Scientist: The target is a Dabb family protein from the Pseudomonas syringae group.

Target sequence: MILHLVFFKFHEPFQWCDNEVIEAEAATRRHPHHINEIAGWACGRNISVRKRAMDFVAMGLFESQEELSSFLIHPDHQDGVLKWQKIASWQVVDIDITSETTHWSGLLEGWADVVRSPLDALSVSR

Starting minibinder sequence: HHGGSTPAEDARYQRELQAIMQEIARAVLLFLDFVANSGKPSPAQIAQVERMLDDAFAQLRRLRARRRQ

Predicted starting complex, target first:
């Protein structure tokens, strides 16, 4: 089972009040109504006003890599991607949660690196 | 022999799953806020997020195990 996390950051000057942002959010929130491979779905606006904070989080639960791969190429998902491309950058984290023992500390450190430092996210960091 | 689930059972399952997914989203957003505030979350902040995720994940495993019965 895979937890698919997407962290969105608006390009300036886009904000939550903009119609393009609202339309992209709505497209993302509708995906579970159109994409059968989604086993679970949640989204959240980040209420932080800090300049470095990510603006939106979307997460999906998928039974396997095959279902996740089908979701990624699904036309409804790709329509959402086209909307987000105009207004935001995003970072993806995929977690295998099949195991009963998950080492959150390593995963959380990895998430912090992805969202805190966009330059580090664009370069291979070891 | 597995019979299909009823629409009412499916709706209850989806509501419980949605609540768990929202708990996970809340933990993730809290962690991102800690990172945005301090750059390096404290051990106590990390432990709080870990407890929230462990609890939500345990609930998810139980919900899915009941569904498969």
């Amino acid at each position: 089972m895979i937890l698919h996390l997407v962290f969105f950051k608006f390009h300036e000057p886009f904000q939550w009040c903009d119609n393009e942002v609202i339309e992209a959010e709505a497209a993302t929130r509708r995906h579970p109504h159109h994409i059968n491979e989604i086993a679970g779905w949640a989204c959240g606006r980040n209420i932080s006003v800090r300049k470095r904070a990510m603006d939106f989080v979307a997460m999906g639960l998928f039974e396997s890599q095959e279902e996740l791969s089908s979701f990624l190429i699904h036309p409804d998902h790709q329509d959402g991607v086209l909307k987000w491309q105009k207004i935001a950058s995003w970072q993806v984290v995929d977690i295998d949660i099949t195991s009963e023992t998950t080492h959150w500390s390593g995963l959380l450190e990895g998430w912090a690196d992805v969202v805190r430092s966009p330059l580090d996210a664009l370069s291979v960091s070891r | 022999h597995h019979g299909g689930s009823t629409p009412a059972e499916d709706a209850r399952y989806q509501r419980e799953l949605q609540a768990i997914m929202q708990e996970i989203a809340r933990a993730v957003l809290l962690f991102l806020d800690f990172v945005a505030n301090s750059g390096k979350p404290s051990p106590a902040q990390i432990a709080q997020v870990e407890r929230m995720l462990d609890d939500a994940f345990a609930q998810l495993r139980r919900l899915r195990a009941r569904r498969r019965q």

All structures and binding outcomes here are computed predictions, not laboratory measurements.

What happens with the binder mutations I24M in helix 1 and R61H in helix 2?

Colleague: Predicted binding is stronger, and this variant becomes the baseline. M24 rests against target M59, as isoleucine does. Where R61 only grazes target E100, H61 packs against T98 and E100 and hydrogen-bonds to the I97 backbone. That closer fit may help, but neither mutation is tested alone.

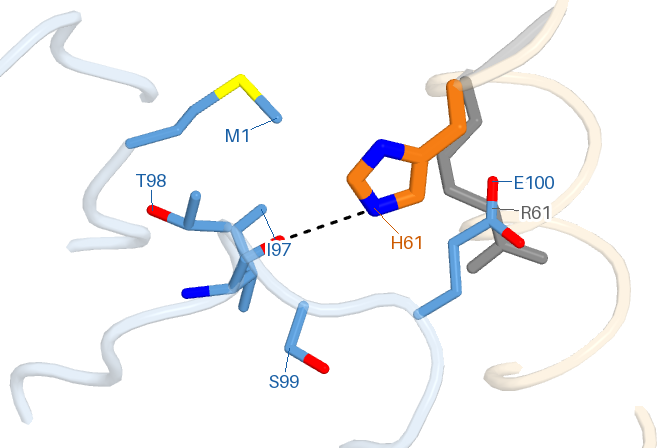
R61H is shown beside target I97, T98 and E100, with the old side chain gray, the new one orange and target residues blue. Here and below, any dashes link polar atoms that lie close in one sampled model; the text counts only contacts that most of the models share.

Scientist: What about M24V, with E50Y in helix 2?

Colleague: The pair is computed to be strongly unfavorable. Valine still touches target M59, and tyrosine keeps the contact with target W104 and the hydrogen bond to the S105 backbone. Binder V28 loses target V57, but the contacts hardly explain so large a drop.

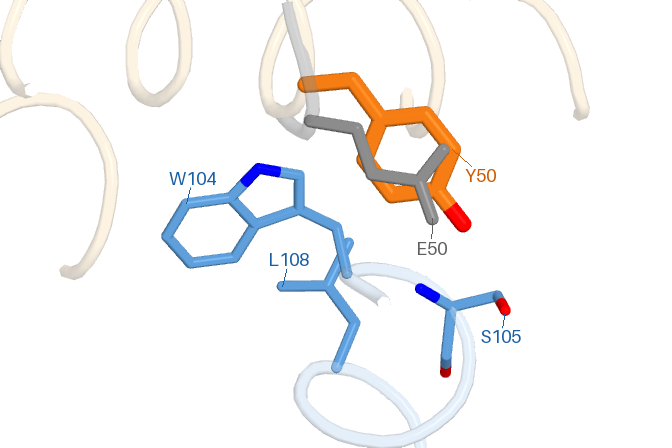
E50Y is shown with target W104, S105 and L108.

Scientist: Suppose each helix gains a phenylalanine, through M21F and L60F?

Colleague: That variant is expected to be a much weaker binder, and it has no reliable placement on the target. In the baseline, M21 lies across target G40, W41, M59 and L61, while binder L60 meets target M1 and L61. Rigid rings may not fit where these two side chains converge.

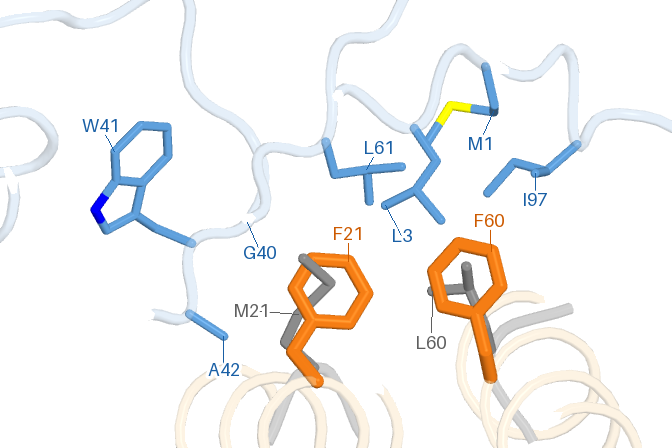
M21F and L60F appear near target M1, G40, W41 and L61.

Scientist: How do A25L and N37Q, both in helix 1, fare?

Colleague: They are far superior by the score, and both enter the baseline. A25 scarcely reaches the target, whereas leucine covers its strand residues A42, C43, G44, V57 and M59. Q37 stays against target R50 but lacks asparagine's hydrogen bond. Filling space over the sheet with a larger hydrophobic group is the likelier explanation, though the mutations come together.

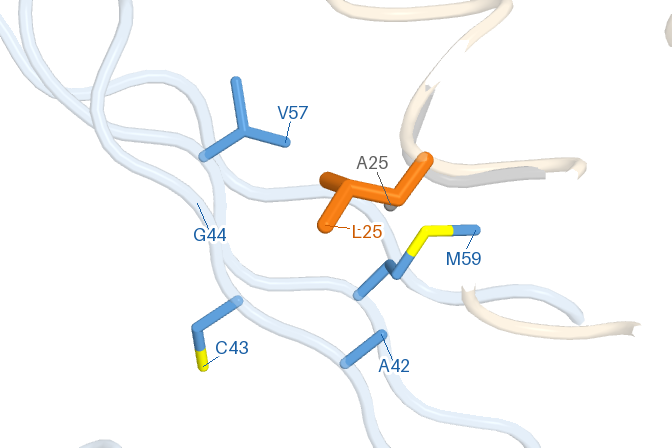
A25L is shown against target A42, C43, G44, V57 and M59.

Scientist: And M24I with F31Y, along the same helix?

Colleague: Predicted binding is essentially unchanged, so the baseline stays. Either residue at 24 contacts target M59. Y31 keeps the ring's contacts with target L108, W111 and A112 and adds a hydrogen bond to the L108 backbone, without a net benefit for the pair.

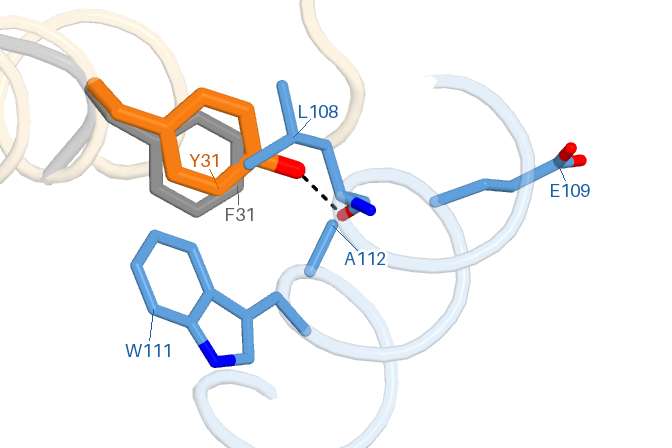
F31Y appears with target L108, W111 and A112.

Scientist: What if M24F and L29E in helix 1 join F57Y in helix 2?

Colleague: The combination is inferior by the score. F24 adds contacts with target L3 and W104, and Y57 hydrogen-bonds to the target backbone at I97, S99 and E100. However, E29 gives up leucine's packing against target N46 and V57. Losing that nonpolar cover may outweigh the additions.

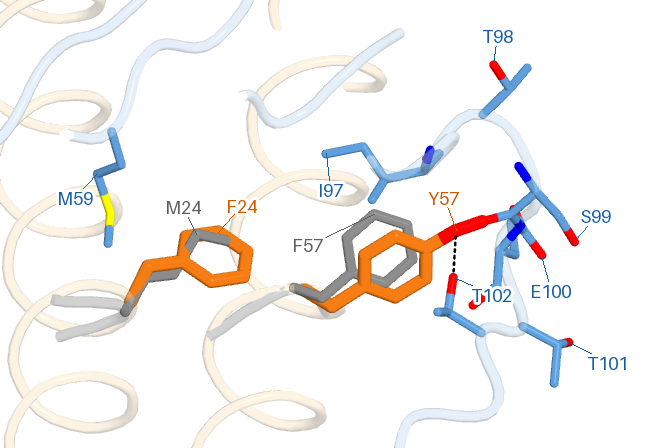
F57Y and M24F are shown with target M59, I97, S99 and E100.

Scientist: How about L29Y, with L53V in helix 2?

Colleague: Predicted binding is much weaker. Y29 retains leucine's partners and hydrogen-bonds to the backbone of target G44 and R45, but binder L25 loses G44. The shorter V53 touches target L107 instead of W104. Either disturbance could cost more than the hydrogen bonds return.

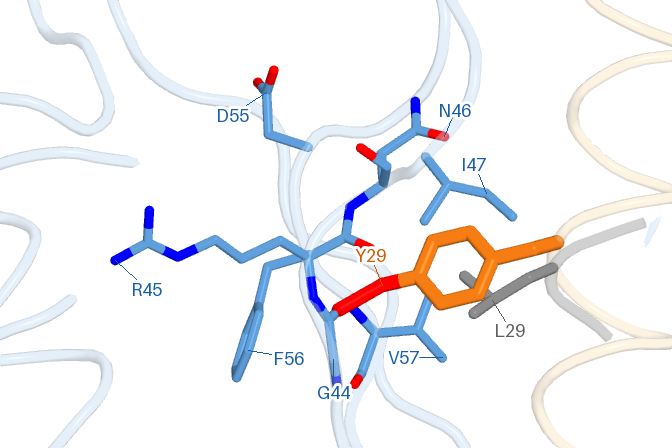
L29Y appears beside target G44, R45, N46 and V57.

Scientist: What does M21V do together with L29E?

Colleague: They are computed to be highly unfavorable. V21 gains target A42 but no longer reaches M59, and E29 again only skims the surface. Binder L25, V28 and L32 also lose contacts, suggesting a looser fit along helix 1.

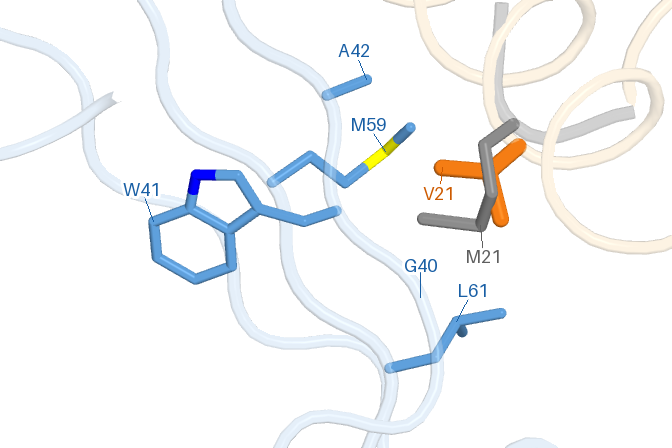
M21V is shown with target G40, W41, A42, M59 and L61.

Scientist: What comes of Q37D, L53I and H61D?

Colleague: This variant is expected to be a weaker binder. D37 forms a salt bridge with target R50, but binder D33 loses its own bridge to that arginine. I53 still meets target W104, while D61 lets go of target E100. The new charge pair may merely replace an existing one.

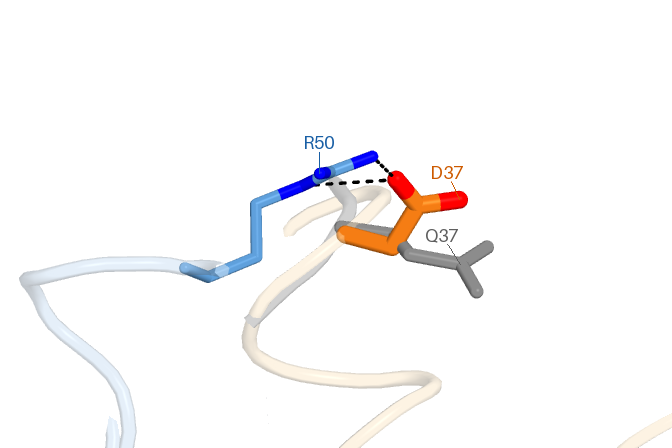
Q37D appears next to target R50.

Scientist: And L17R in helix 1, combined with F57V?

Colleague: The result is far inferior by the score, with no dependable bound arrangement. Baseline L17 only brushes target A39, G40 and L61, while F57 lies against target I97, S99, E100 and T102. Valine may be too short to cover that stretch, or arginine may be poorly accommodated beside nonpolar residues.

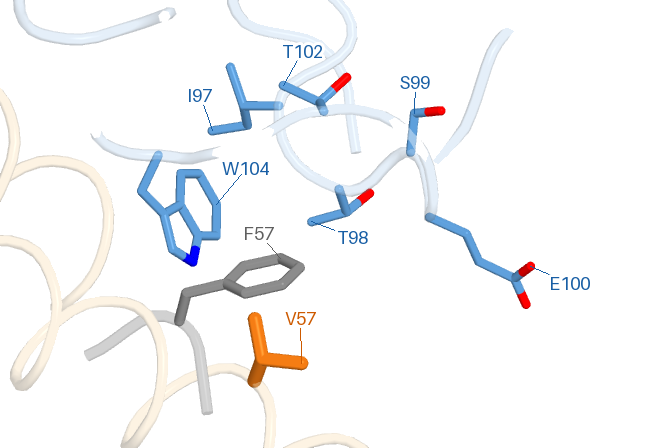
F57V is shown near target I97, S99, E100 and T102.

Scientist: What if H61D is paired with Q37E?

Colleague: The pair is computed to be about neutral and is not kept. E37 stays against target R50, D61 has no lasting partner, and binder D33 again loses its salt bridge. Since those losses are tolerated here, the earlier drop with H61D may owe more to L53I or Q37D.

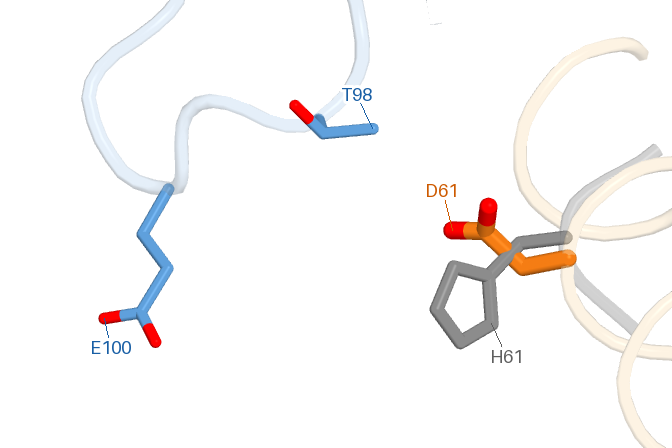
H61D appears with target T98 and E100.

Scientist: How does L17M fare with F57Y and, late in helix 2, R64K?

Colleague: Predicted binding is far weaker, and the complex is too uncertain to read contacts from. In the baseline, R64 touches target M1 and forms a salt bridge with E63. Lysine keeps the charge but has less reach and no broad guanidinium group. That could matter, as could either accompanying mutation.

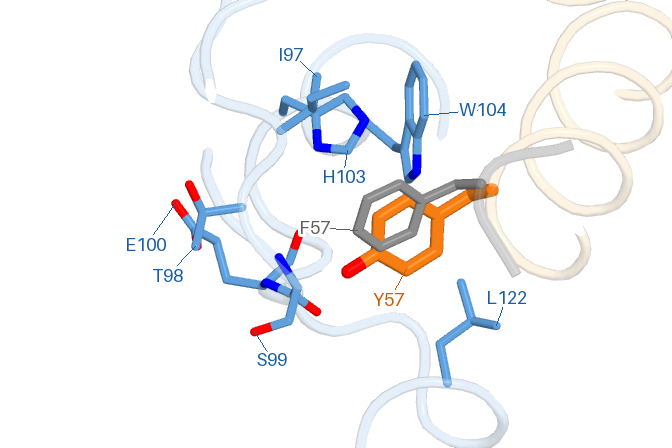
F57Y is shown beside target I97, S99, E100 and W104.

Scientist: What about two glutamates, L29E and, in helix 2, V49E?

Colleague: A much weaker binder is expected. E29 once more loses leucine's packing. E49 remains against target L108, placing a charge beside a hydrophobic side chain, and binder I46 loses that same partner. Stripping water from a carboxylate without an opposite charge nearby is probably costly.

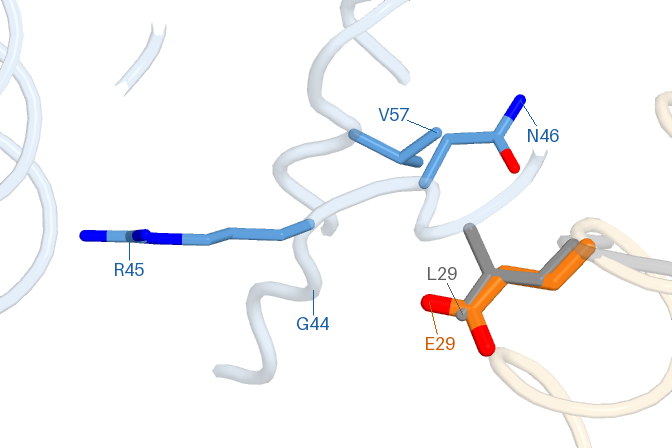
L29E appears near target G44, R45, N46 and V57.

Scientist: And E50A with H61R?

Colleague: They are level with the baseline by the score, so it stands. A50 keeps target W104 but gives up L108 and S105, including the backbone hydrogen bond, which therefore seems dispensable. R61 touches target E100 as histidine does, suggesting that histidine is not essential here either.

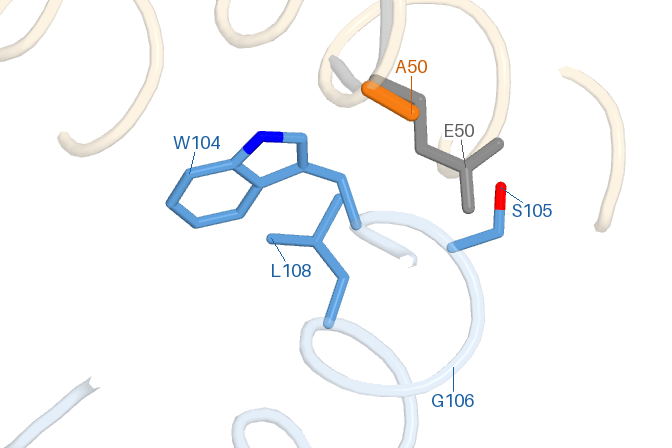
E50A is shown with target W104, S105 and L108.

Scientist: What follows from Q37E and F57L, plus G39N in the loop between the helices?

Colleague: These are computed to be favorable, and all three join the baseline. E37 adds a salt bridge with target R50. N39 hydrogen-bonds to target R52, replacing glycine's backbone bond to target R116. L57 keeps target I97 and E100 and trades S99 and T102 for W104. Binder M24, V28 and V35 gain nonpolar contacts, though some packing is also lost. Q37E appears earlier in a neutral pair, so the other mutations may matter more, but none is isolated.

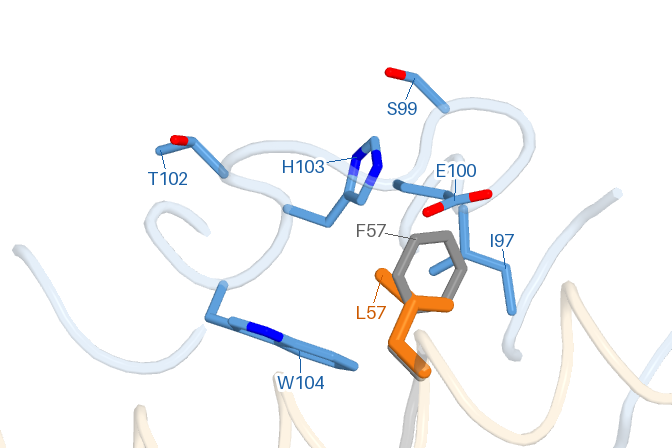
F57L appears with target I97, E100, T102 and W104.

Scientist: From there, what do L25R and, in helix 2, D54L do?

Colleague: Predicted binding becomes much weaker, and no trustworthy complex emerges. Arginine would put a charge on the largely nonpolar strand surface that L25 covers, while leucine at 54 cannot make aspartate's hydrogen bond to target W104. Both are plausible causes.

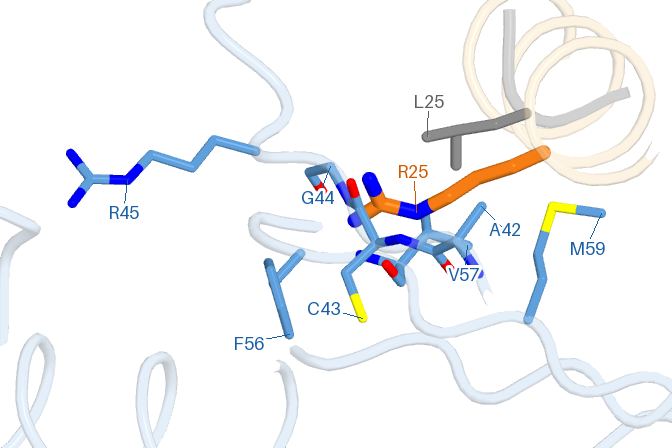
L25R is overlaid on the baseline pose, with target A42, G44, V57 and M59.

Scientist: How about L17R with F31L?

Colleague: That pair is computed to be very unfavorable, leaving the binder's position unresolved. Baseline F31 sits against L108 and W111 on a target helix, and leucine may not replace its broad ring. Yet L17R also occurs in another large drop, so F31L cannot be singled out.

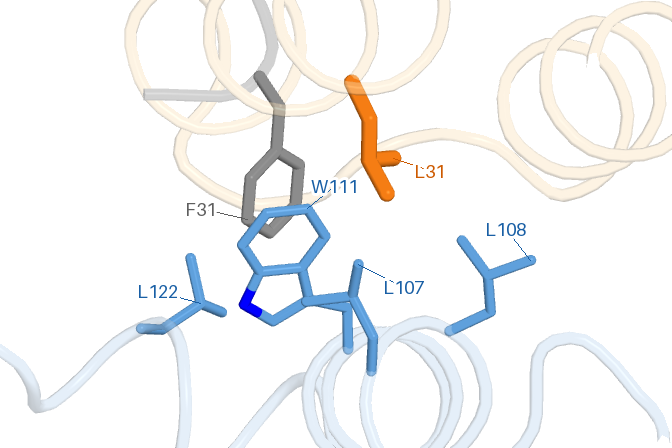
F31L is shown beside target L107, L108 and W111.

Scientist: What happens with K40M in the loop and D54V?

Colleague: The variant is greatly inferior by the score. Neither lysine nor methionine at 40 holds a steady target contact, and V54 loses the hydrogen bond to target W104. The binder shifts, with M24, V28 and L29 losing target L3, L5 and N46, respectively. This suggests D54 helps set the orientation, although an indirect effect of K40M remains possible.

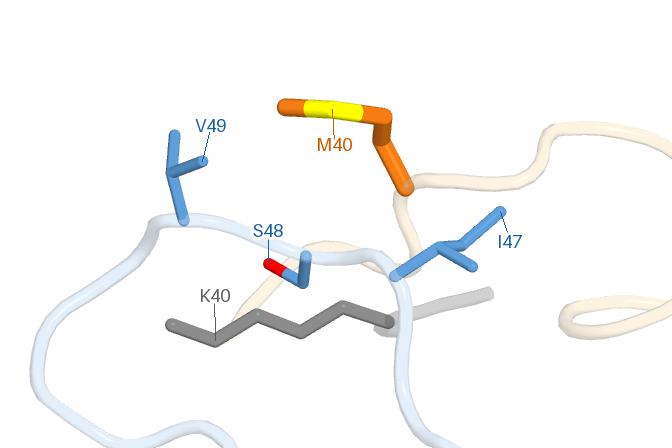
K40M appears near target I47, S48 and V49, with the old binder overlaid on the new pose.

Scientist: And L17F, E37H and E50V together?

Colleague: They are expected to give a far weaker binder, with no clear docking arrangement. Histidine removes the negative charge that pairs with target R50. Binder L17 and E50 make only glancing contacts in the baseline, so the contacts leave the size of the drop unexplained.

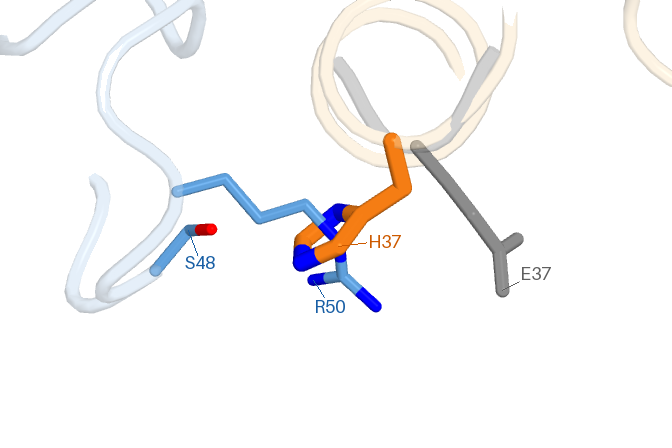
E37H is overlaid on the baseline pose, beside target S48 and R50.

Scientist: Which design ranks highest overall?

Colleague: The one carrying I24M, A25L, N37E, G39N, F57L and R61H relative to the start. Its predicted binding is much stronger than the starting design's, and its interface is modelled with confidence.

Its sequence is: HHGGSTPAEDARYQRELQAIMQEMLRAVLLFLDFVAESNKPSPAQIAQVERMLDDALAQLHRLRARRRQ

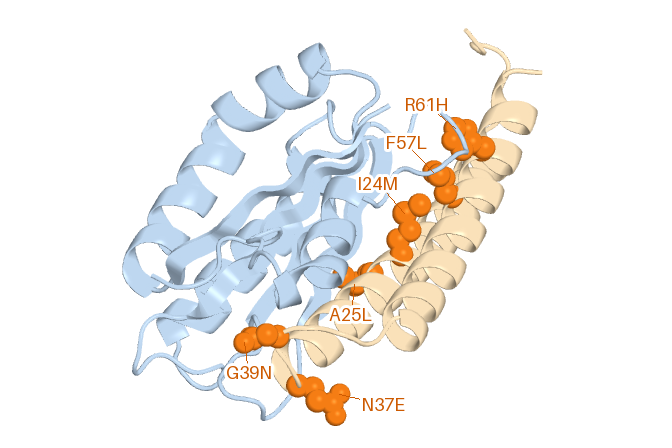
The whole complex shows the target in pale blue and the binder in pale orange, with side chains that differ from the start as orange spheres.

Scientist: So what does this target want from a binder?

Colleague: The predictions favor a hydrophobic face on helix 1 against the target's strands: flexible methionine at 21, methionine or isoleucine at 24, and leucines at 25 and 29, alongside V28 and L32. An aromatic ring at 31 meets target L108 and W111. On helix 2, they favor nonpolar V49, L53, L57 and L60, which cover target L108, W104, I97 and L61.

Around that core, they favor matched polar partners: binder D33 and E37 for target R50, binder N39 for target R52, binder D54 for target W104, and binder R64 for target E63. Binder position 61 is comparatively tolerant, and 50 accepts alanine.

They disfavor variants with a charge at binder 25, 29 or 49, valine at 21, 24, 53 or 57, phenylalanines at both 21 and 60, a nonpolar residue at 54, or a replacement for L17. Each warning rests on combined mutations, so individual blame is uncertain. Across the series, added hydrogen bonds do not reliably improve predicted binding, especially when hydrophobic packing is lost with them.